Changing a minibinder against a bacterial carbonic anhydrase

The target is a carbonic anhydrase from the Terrabacteria group, possibly one domain of it: MIERAQKALDILLEGNERFTKGESTVSNRCVETLKAHKDGQSPIACIVTCSDSRVIPEMIFDKGFGELFVVRCAGAVIGENILESVEYAVDHLKVPLVMVLSHDDCGVMKAAKAMYPKEPDHLQLLIRSVYEIIDSETECYNELARDYTLTKKRKLLKRSAILRQAHSEGKFEIVRGYLSFEDGKVSILN

The starting design is a 63-residue helical minibinder: MASPAELDAMTDNELADYLYENPDAIGLVSDDPEFRRFLIRKVRRRFGHLSPEQEAAYERALQ

Structure prediction before any mutation:
Amino acid sequence: MIERAQKALDILLEGNERFTKGESTVSNRCVETLKAHKDGQSPIACIVTCSDSRVIPEMIFDKGFGELFVVRCAGAVIGENILESVEYAVDHLKVPLVMVLSHDDCGVMKAAKAMYPKEPDHLQLLIRSVYEIIDSETECYNELARDYTLTKKRKLLKRSAILRQAHSEGKFEIVRGYLSFEDGKVSILN
Amino acid sequence: MASPAELDAMTDNELADYLYENPDAIGLVSDDPEFRRFLIRKVRRRFGHLSPEQEAAYERALQ
Repeated sequence: MIERAQKALDILLEGNERFTKGESTVSNRCVETLKAHKDGQSPIACIVTCSDSRVIPEMIFDKGFGELFVVRCAGAVIGENILESVEYAVDHLKVPLVMVLSHDDCGVMKAAKAMYPKEPDHLQLLIRSVYEIIDSETECYNELARDYTLTKKRKLLKRSAILRQAHSEGKFEIVRGYLSFEDGKVSILN
Repeated sequence: MASPAELDAMTDNELADYLYENPDAIGLVSDDPEFRRFLIRKVRRRFGHLSPEQEAAYERALQ
């Protein structure tokens, strides 16, 4: 992994360790921090994650205003708007790290598991995306969430020439994280 | 063997089915070892016991 990306990952995991120990800092989230960024942003990472109300990247990683570029939707399913937001983070904001972050008890994974094997409606884009991986051997929705997260690096790189080029040139790295609701710890799936 | 464009068009379920029949193609699908491990695990769960030829190909892909 390139040095800038590893440094960003270390910062995120150190912040997560503070979060899990109840040692979060308050100064990162005050109006003075926002004012310091009024003329622009320079985030250290792009976080692609679920819109689940329990998954709040700034809290989980102990970060404040301007530090993270957050891209959220239900199930963290990579649609066109998500893809273009990640391209913006990498190509314009020059983030060294994109983290795809999944979590325990994901509503989209549960819905897909409960619906399987019924065919989802063509307009149910979130469920249809999970159906690319779900099968009769899928035992639980948390394992499904981990497996689905493992597929997202390839999905990002094959669907975006911008991301593919930047990645091949060593400008950023994609990591895959998993948030445990048991202890708040983010593990790297790599 | 499927072309790179054909492999890119496959779902993860289709890739697992393809790799069961074409174990040496796993290197063409991805150079990401964690994705390769995921695909191999998926093949094992879907098809059960693998041949020595399949096992050897998958072992090489993880080195």

The site centers on the target helix bearing Glu143, Asp147, Leu150, Thr151, Arg154, Lys155 and Lys158. Beside it runs a stretch from Tyr131 to Glu139, rich in acidic side chains, while Arg176 and Asn190 lie at the edge. All structures and outcomes here are computed, and no affinity has been measured. Each trial changes the binder and is compared with the incumbent, the best design so far.

The first trial is Arg41Lys, and the takeaway is that predicted binding deteriorates. In the binder's fourth helix, Arg41 forms a salt bridge with the target's Asp147. Lysine keeps that bridge and adds Glu143, while the binder's Arg45 gives up Asp147 for Glu139 and the backbone of Glu137. The charges still match, so the contacts do not explain the decline.

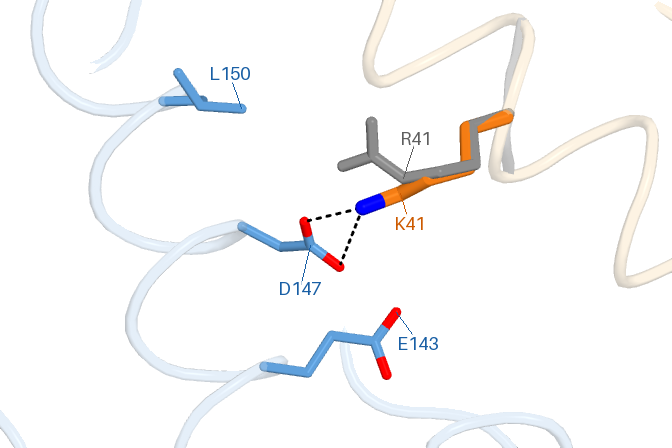
Arg41Lys near the target's Glu143, Asp147 and Leu150, with the old side chain gray, the new one orange and target residues blue. In every panel, a dashed line is a polar contact in that particular model; only those that persist from model to model count as bonds in the text.

Against the target, the variant with Asp8Leu, Phe35Leu and Lys42Ile is predicted to perform far worse than the incumbent. It has no reliable placement, so we can reason only from the old contacts. Asp8, in the first helix, pairs with the target's Arg154. In the fourth helix, Phe35 rests against the target's Thr151 and Arg154, and Lys42 pairs with its Asp135. Hydrocarbon side chains cannot replace either charge pair, though no single change can be blamed.

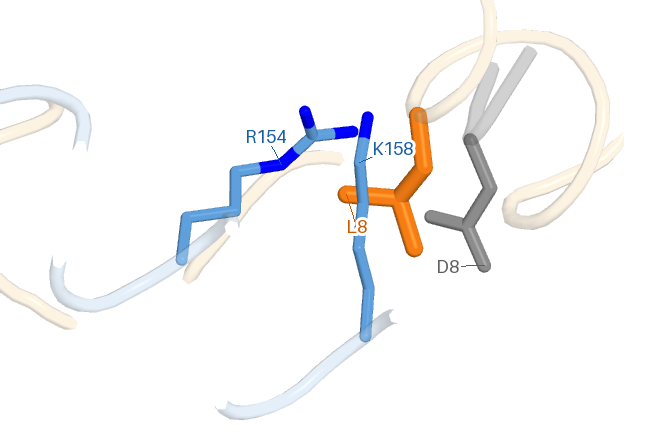
Asp8Leu, laid onto the incumbent's pose, near the target's Arg154 and Lys158.

If Asn13Asp, Tyr20Phe and Phe35Tyr were made together, binding would probably be severely compromised. Asn13, in the binder's second helix, hydrogen-bonds to the target backbone at Tyr131, Glu132 and Ile134, whereas Tyr20 has no lasting contact. Aspartate lacks the amide hydrogens of asparagine and brings negative charge to an acidic stretch. That could be why the complex is poorly defined, but the three changes are not separated here.

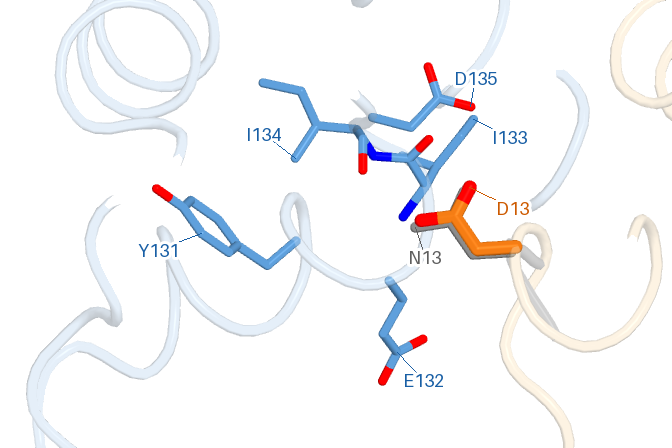
Asn13Asp, overlaid on the incumbent's pose, beside target residues Tyr131 through Asp135.

The combination of Glu34Gln, Arg41Tyr and Arg46Gly is predicted to be very unfavorable for binding. All three sit in the fourth helix, where Glu34 touches the target's Asn190 and the arginines pair with Asp147 and Asp135, respectively. Losing positive charge opposite these acids, perhaps with glycine loosening the helix, may be why no dependable arrangement emerges.

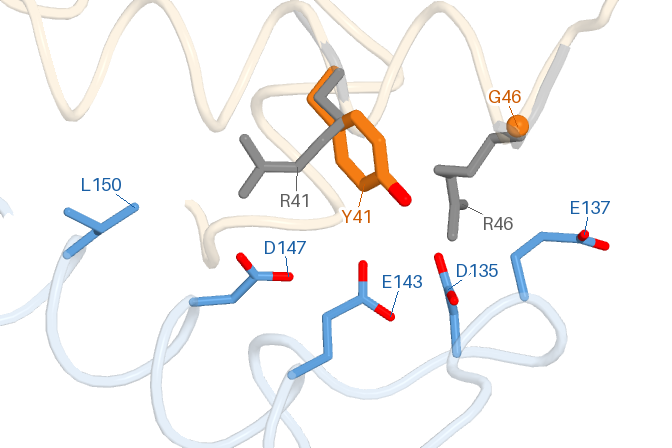
Arg41Tyr and Arg46Gly, placed on the incumbent's pose, near the target's Asp135, Glu137 and Asp147.

Owing to Phe35Lys, Phe38Gly and Arg46Met together, the modelled complex weakens sharply and its geometry becomes uncertain. The binder's Phe38 normally covers the target's Ile133, Asp147 and Thr151. Glycine would leave that surface bare, lysine at 35 would face the like-charged Arg154, and methionine cannot form the bridge from position 46 to Asp135. Any of these could contribute.

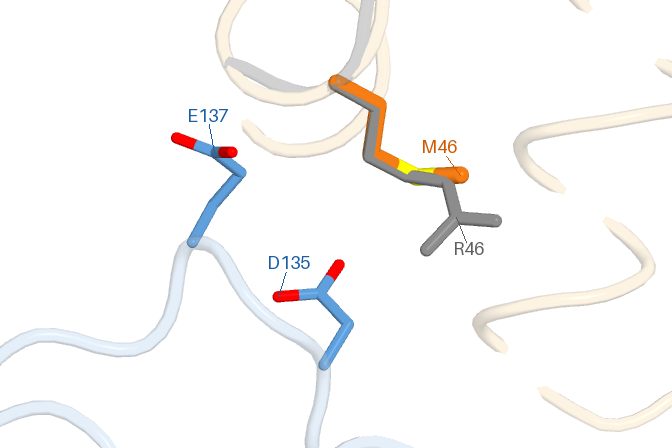
Arg46Met, laid onto the incumbent's pose, near the target's Asp135 and Glu137.

For Asp32Trp, the takeaway is a steep fall in predicted binding. Asp32 lies in the binder loop before the fourth helix and forms a salt bridge with the target's Arg176. This lone change leaves the binder without a credible position, suggesting that the site needs the negative charge, cannot accommodate an indole ring, or both.

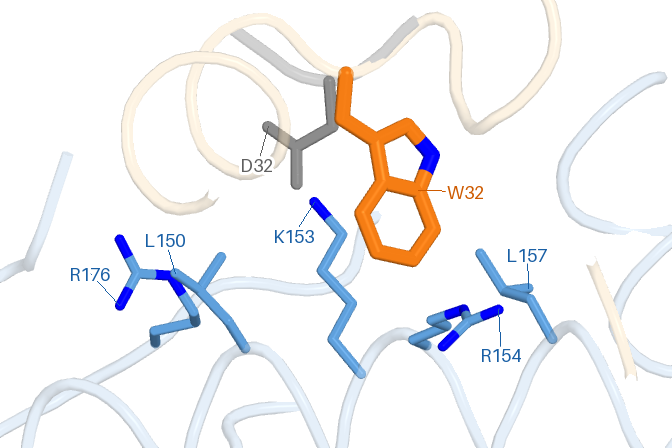
Asp32Trp among the target's Leu150, Lys153, Arg154 and Arg176.

The Lys42Arg variant performs far worse than the incumbent in the prediction, with no settled binding mode. Besides pairing with the target's Asp135, Lys42 donates a hydrogen bond to the backbone of Ile133. Arginine keeps the charge, so I suspect geometry: its broad guanidinium group may not fit where the compact lysine amine reaches both partners.

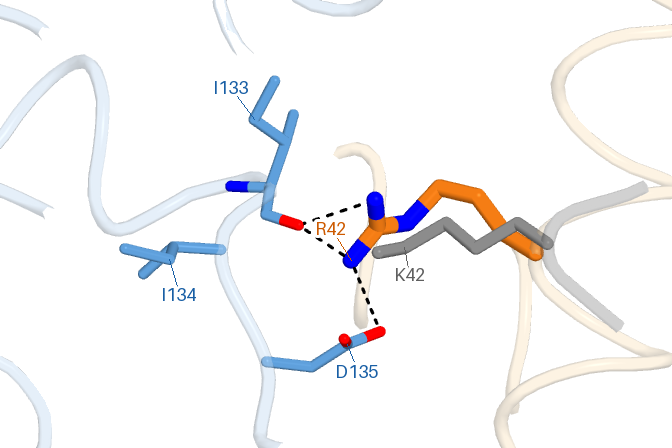
Lys42Arg beside the target's Ile133, Ile134 and Asp135.

With Asp32Gln, Phe35Val and Phe38Asn, binding would probably be badly compromised. The binder gives up the charge facing the target's Arg176 and both rings that lie against the target helix. Small or polar replacements presumably cover that surface poorly, although the unresolved complex cannot tell us which loss matters most.

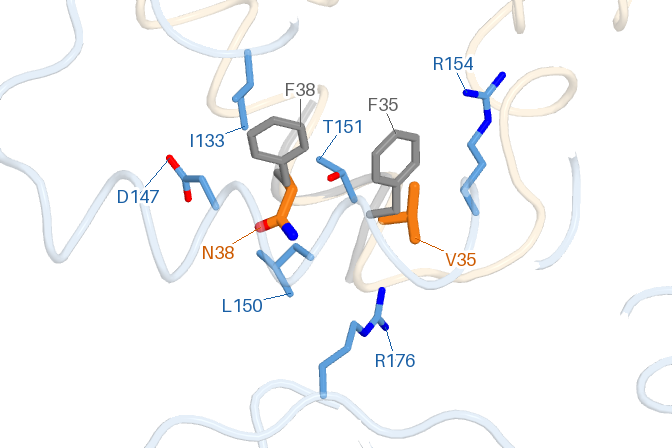
Phe38Asn and Phe35Val, overlaid on the incumbent's pose, near the target's Ile133, Thr151 and Arg154.

Taken together, Leu7Val, Asp12Tyr and Gln63Arg are strongly unfavorable for computed binding, and no trustworthy complex forms. The backbone of the binder's Leu7 hydrogen-bonds to the target's Arg154, while terminal Gln63 has no steady partner. Asp12, in the second helix, pairs with the target's Lys155, nestles against Ile133 and Thr151, and makes a backbone hydrogen bond with Glu132. Tyrosine would remove the charge and may crowd this spot.

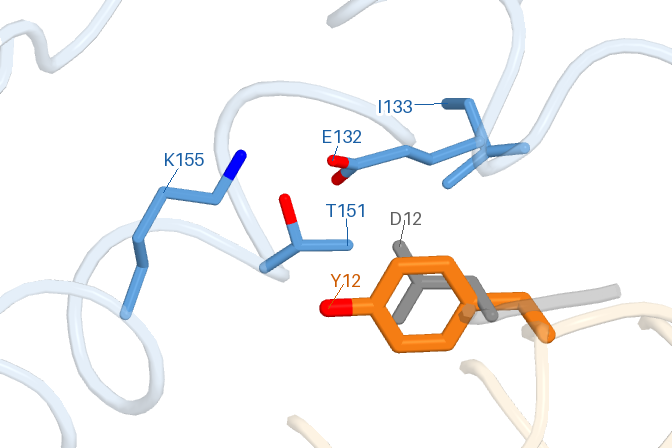
Asp12Tyr among the target's Glu132, Ile133, Thr151 and Lys155.

With Leu7Val, Met10Gln and Phe35Asp, the predicted complex weakens greatly and loses its definition. Met10, in a binder loop, only grazes the target's Lys158. Aspartate at 35 might seem a natural partner for the target's Arg154, but it sacrifices the ring's packing there and on Thr151. That is a plausible cost, though the other changes cloud the reading.

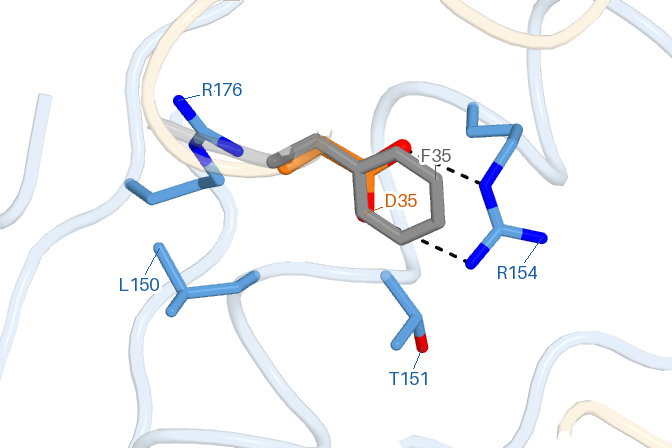
Phe35Asp near the target's Leu150, Thr151, Arg154 and Arg176.

The takeaway for Arg45Asn is that expected binding deteriorates badly. From the fourth helix, Arg45 lies along the target's Glu137 and bridges to Glu143 and Asp147. The short, neutral asparagine yields no convincing placement, which suggests that this acidic cluster needs a side chain with reach and positive charge.

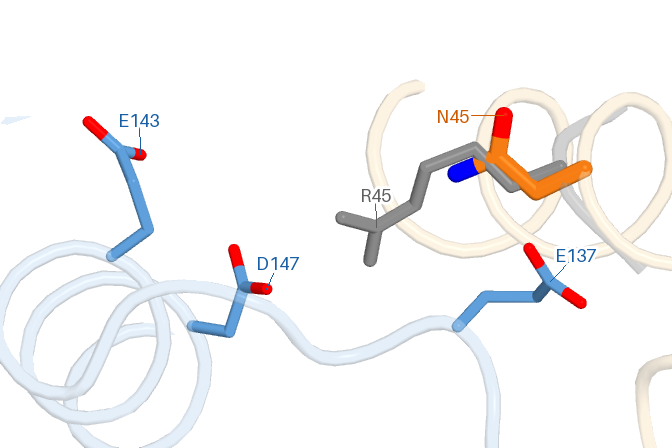
Arg45Asn facing the target's Glu137, Glu143 and Asp147.

The variant carrying Asp12Thr, Val29Ser and Phe38Asn is computed to fare far worse than the incumbent, and its position is uncertain. Val29, in the third helix, contacts the target's Arg154 through backbone, which serine could in principle preserve. The likelier costs are the lost charge opposite the target's Lys155 and the lost hydrophobic cover over its Ile133.

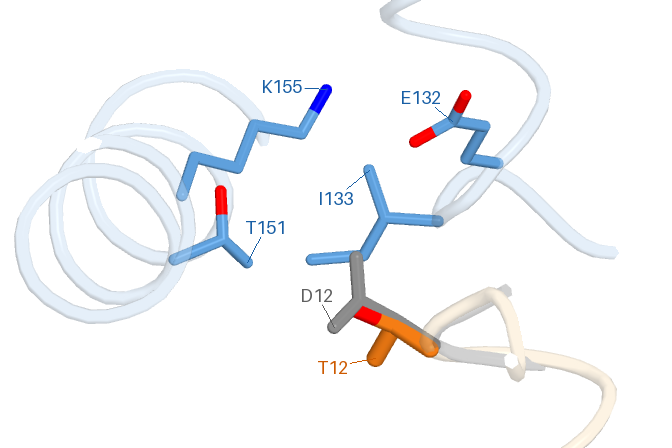
Asp12Thr near the target's Glu132, Ile133, Thr151 and Lys155.

If Asp12Leu, Glu34Asn and Arg41His were introduced, binding would probably suffer heavily. Leucine removes the like-charge encounter between the binder's Asp12 and the target's Glu132, but also the bridge to Lys155. Histidine, shorter and mostly neutral, is a doubtful partner for Asp147, and asparagine may fall short of Asn190. With no reliable complex, these remain inferences.

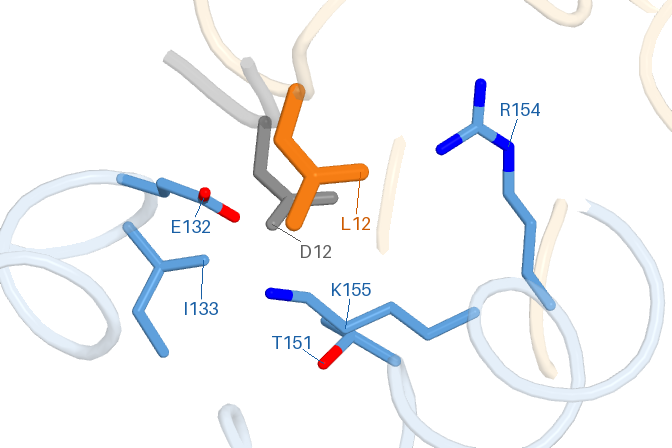
Asp12Leu surrounded by the target's Glu132, Ile133, Thr151, Arg154 and Lys155.

The set Leu7Ile, Phe35Ile and Phe38Gln is highly unfavorable for predicted binding, again leaving the arrangement unresolved. Isoleucine is hydrophobic, but its branched shape may not reproduce a flat ring against the target's Arg154, and glutamine puts a polar group where Phe38 met the target's Ile133. Their effects cannot be separated from the change at 7.

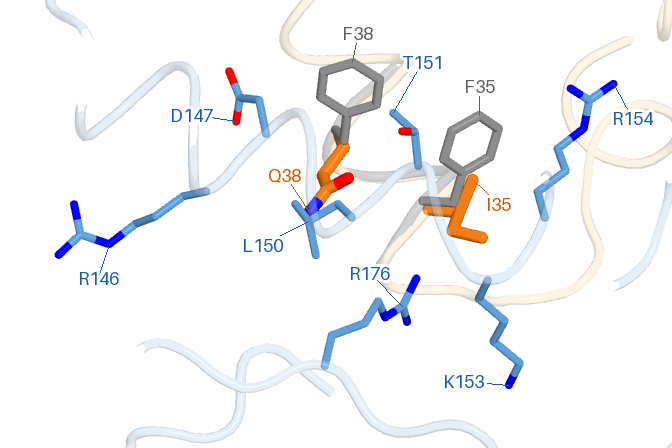
Phe38Gln and Phe35Ile, placed on the incumbent's pose, near the target's Asp147, Leu150, Thr151 and Arg154.

Owing to Phe35Tyr alone, the modelled complex strengthens, and this variant becomes the incumbent. Tyrosine lies against the target's Thr151 and Arg154 just as phenylalanine did, while the binder's Arg45 loses its bridge to Asp147. A more polar ring may suit these polar neighbors, but no new contact accounts for the gain. The earlier collapse of the variant containing Phe35Tyr therefore probably involved Asn13Asp or Tyr20Phe.

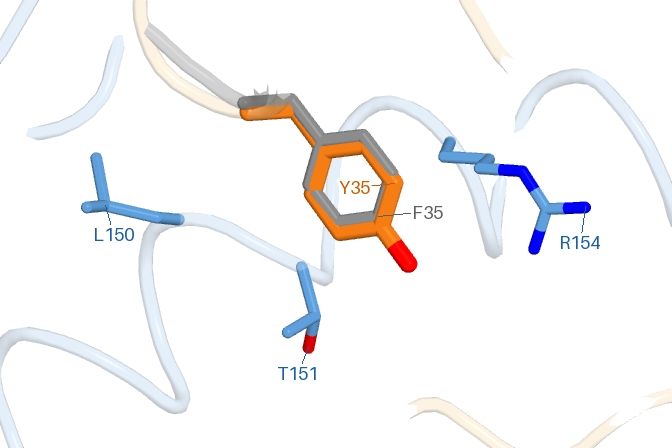
Phe35Tyr beside the target's Leu150, Thr151 and Arg154.

For Glu34Val, Phe38Leu and Arg46Lys, the takeaway is that predicted binding improves, and all three join Tyr35 in the new incumbent. Where glutamate touched only the target's Asn190, valine also meets Leu150 and Arg176. Leu38 keeps Ile133 and Asp147 and trades Thr151 for Leu150. Lys46 drops the bridge to Asp135 and merely brushes Glu137, and the binder's Val29 loses its hydrogen bond to Arg154. Hydrophobic packing around the target's Leu150 may outweigh these losses, though credit belongs to the group.

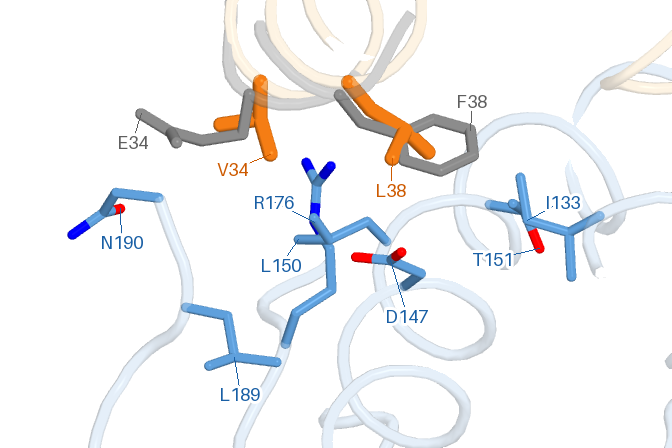
Phe38Leu and Glu34Val near the target's Ile133, Leu150, Arg176 and Asn190.

The Leu7Ser variant is predicted to perform worse than the incumbent, so leucine stays. The backbone hydrogen bond to the target's Arg154 fades to a glancing contact. Serine has the same backbone atoms, so the leucine side chain perhaps helps hold the binder's first helix in position.

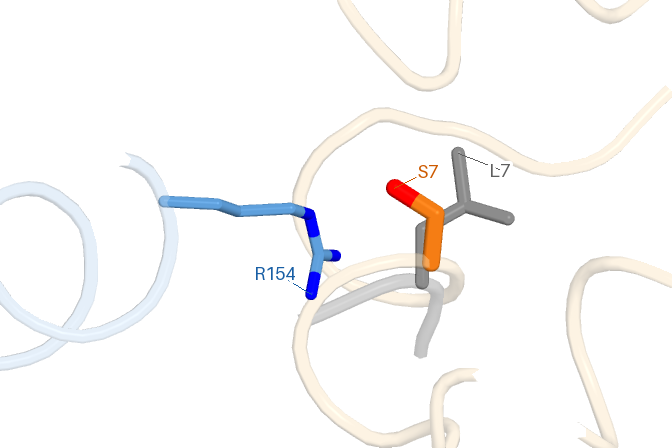
Leu7Ser next to the target's Arg154.

If Leu38Ala were made, binding would probably be drastically compromised. The binder's Leu38 spans the target's Ile133, Asp147 and Leu150, and with only a methyl group there the complex has no dependable geometry. Since both phenylalanine and leucine support a modelled interface, the need seems to be hydrophobic bulk, with or without a ring.

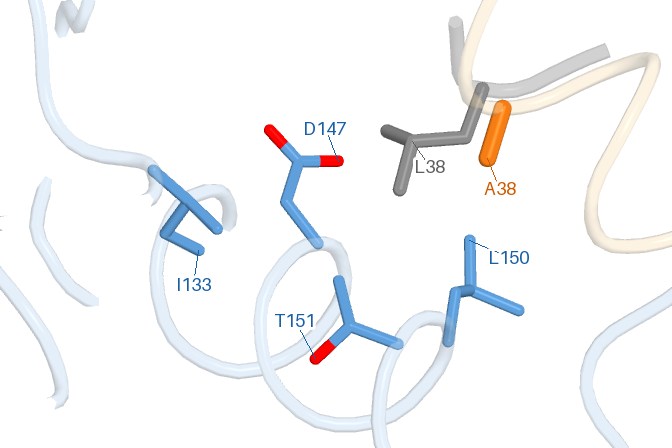
Leu38Ala facing the target's Ile133, Asp147, Leu150 and Thr151.

The best design overall carries Glu34Val, Phe35Tyr, Phe38Leu and Arg46Lys, and is predicted to bind far better than the start, with a confidently modelled interface: MASPAELDAMTDNELADYLYENPDAIGLVSDDPVYRRLLIRKVRRKFGHLSPEQEAAYERALQ

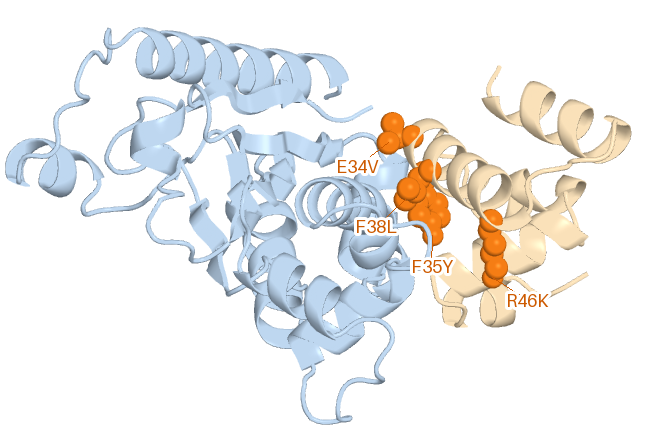
The whole final complex, with the target pale blue, the binder pale orange and side chains that differ from the start as orange spheres.

Against this target, the predictions favor a binder whose fourth helix has a well-packed center: valine at 34 and a substantial hydrophobe at 38 around the target's Leu150, and tyrosine at 35 against Thr151 and Arg154. Further along, they favor Arg41, Lys42 and Arg45 facing the target's acids, where even swapping lysine and arginine at 41 or 42 is costly. The salt bridge from position 46 appears dispensable.

Elsewhere, they favor the binder's Asp32 opposite Arg176 and Leu7 beside Arg154. Asp12 opposite Lys155 and Asn13 along the target backbone also look worth keeping, though both were changed only in combinations. The predictions argue against shrinking position 38 to alanine, putting a bulky neutral residue at 32, or replacing Arg45 with a short, uncharged side chain.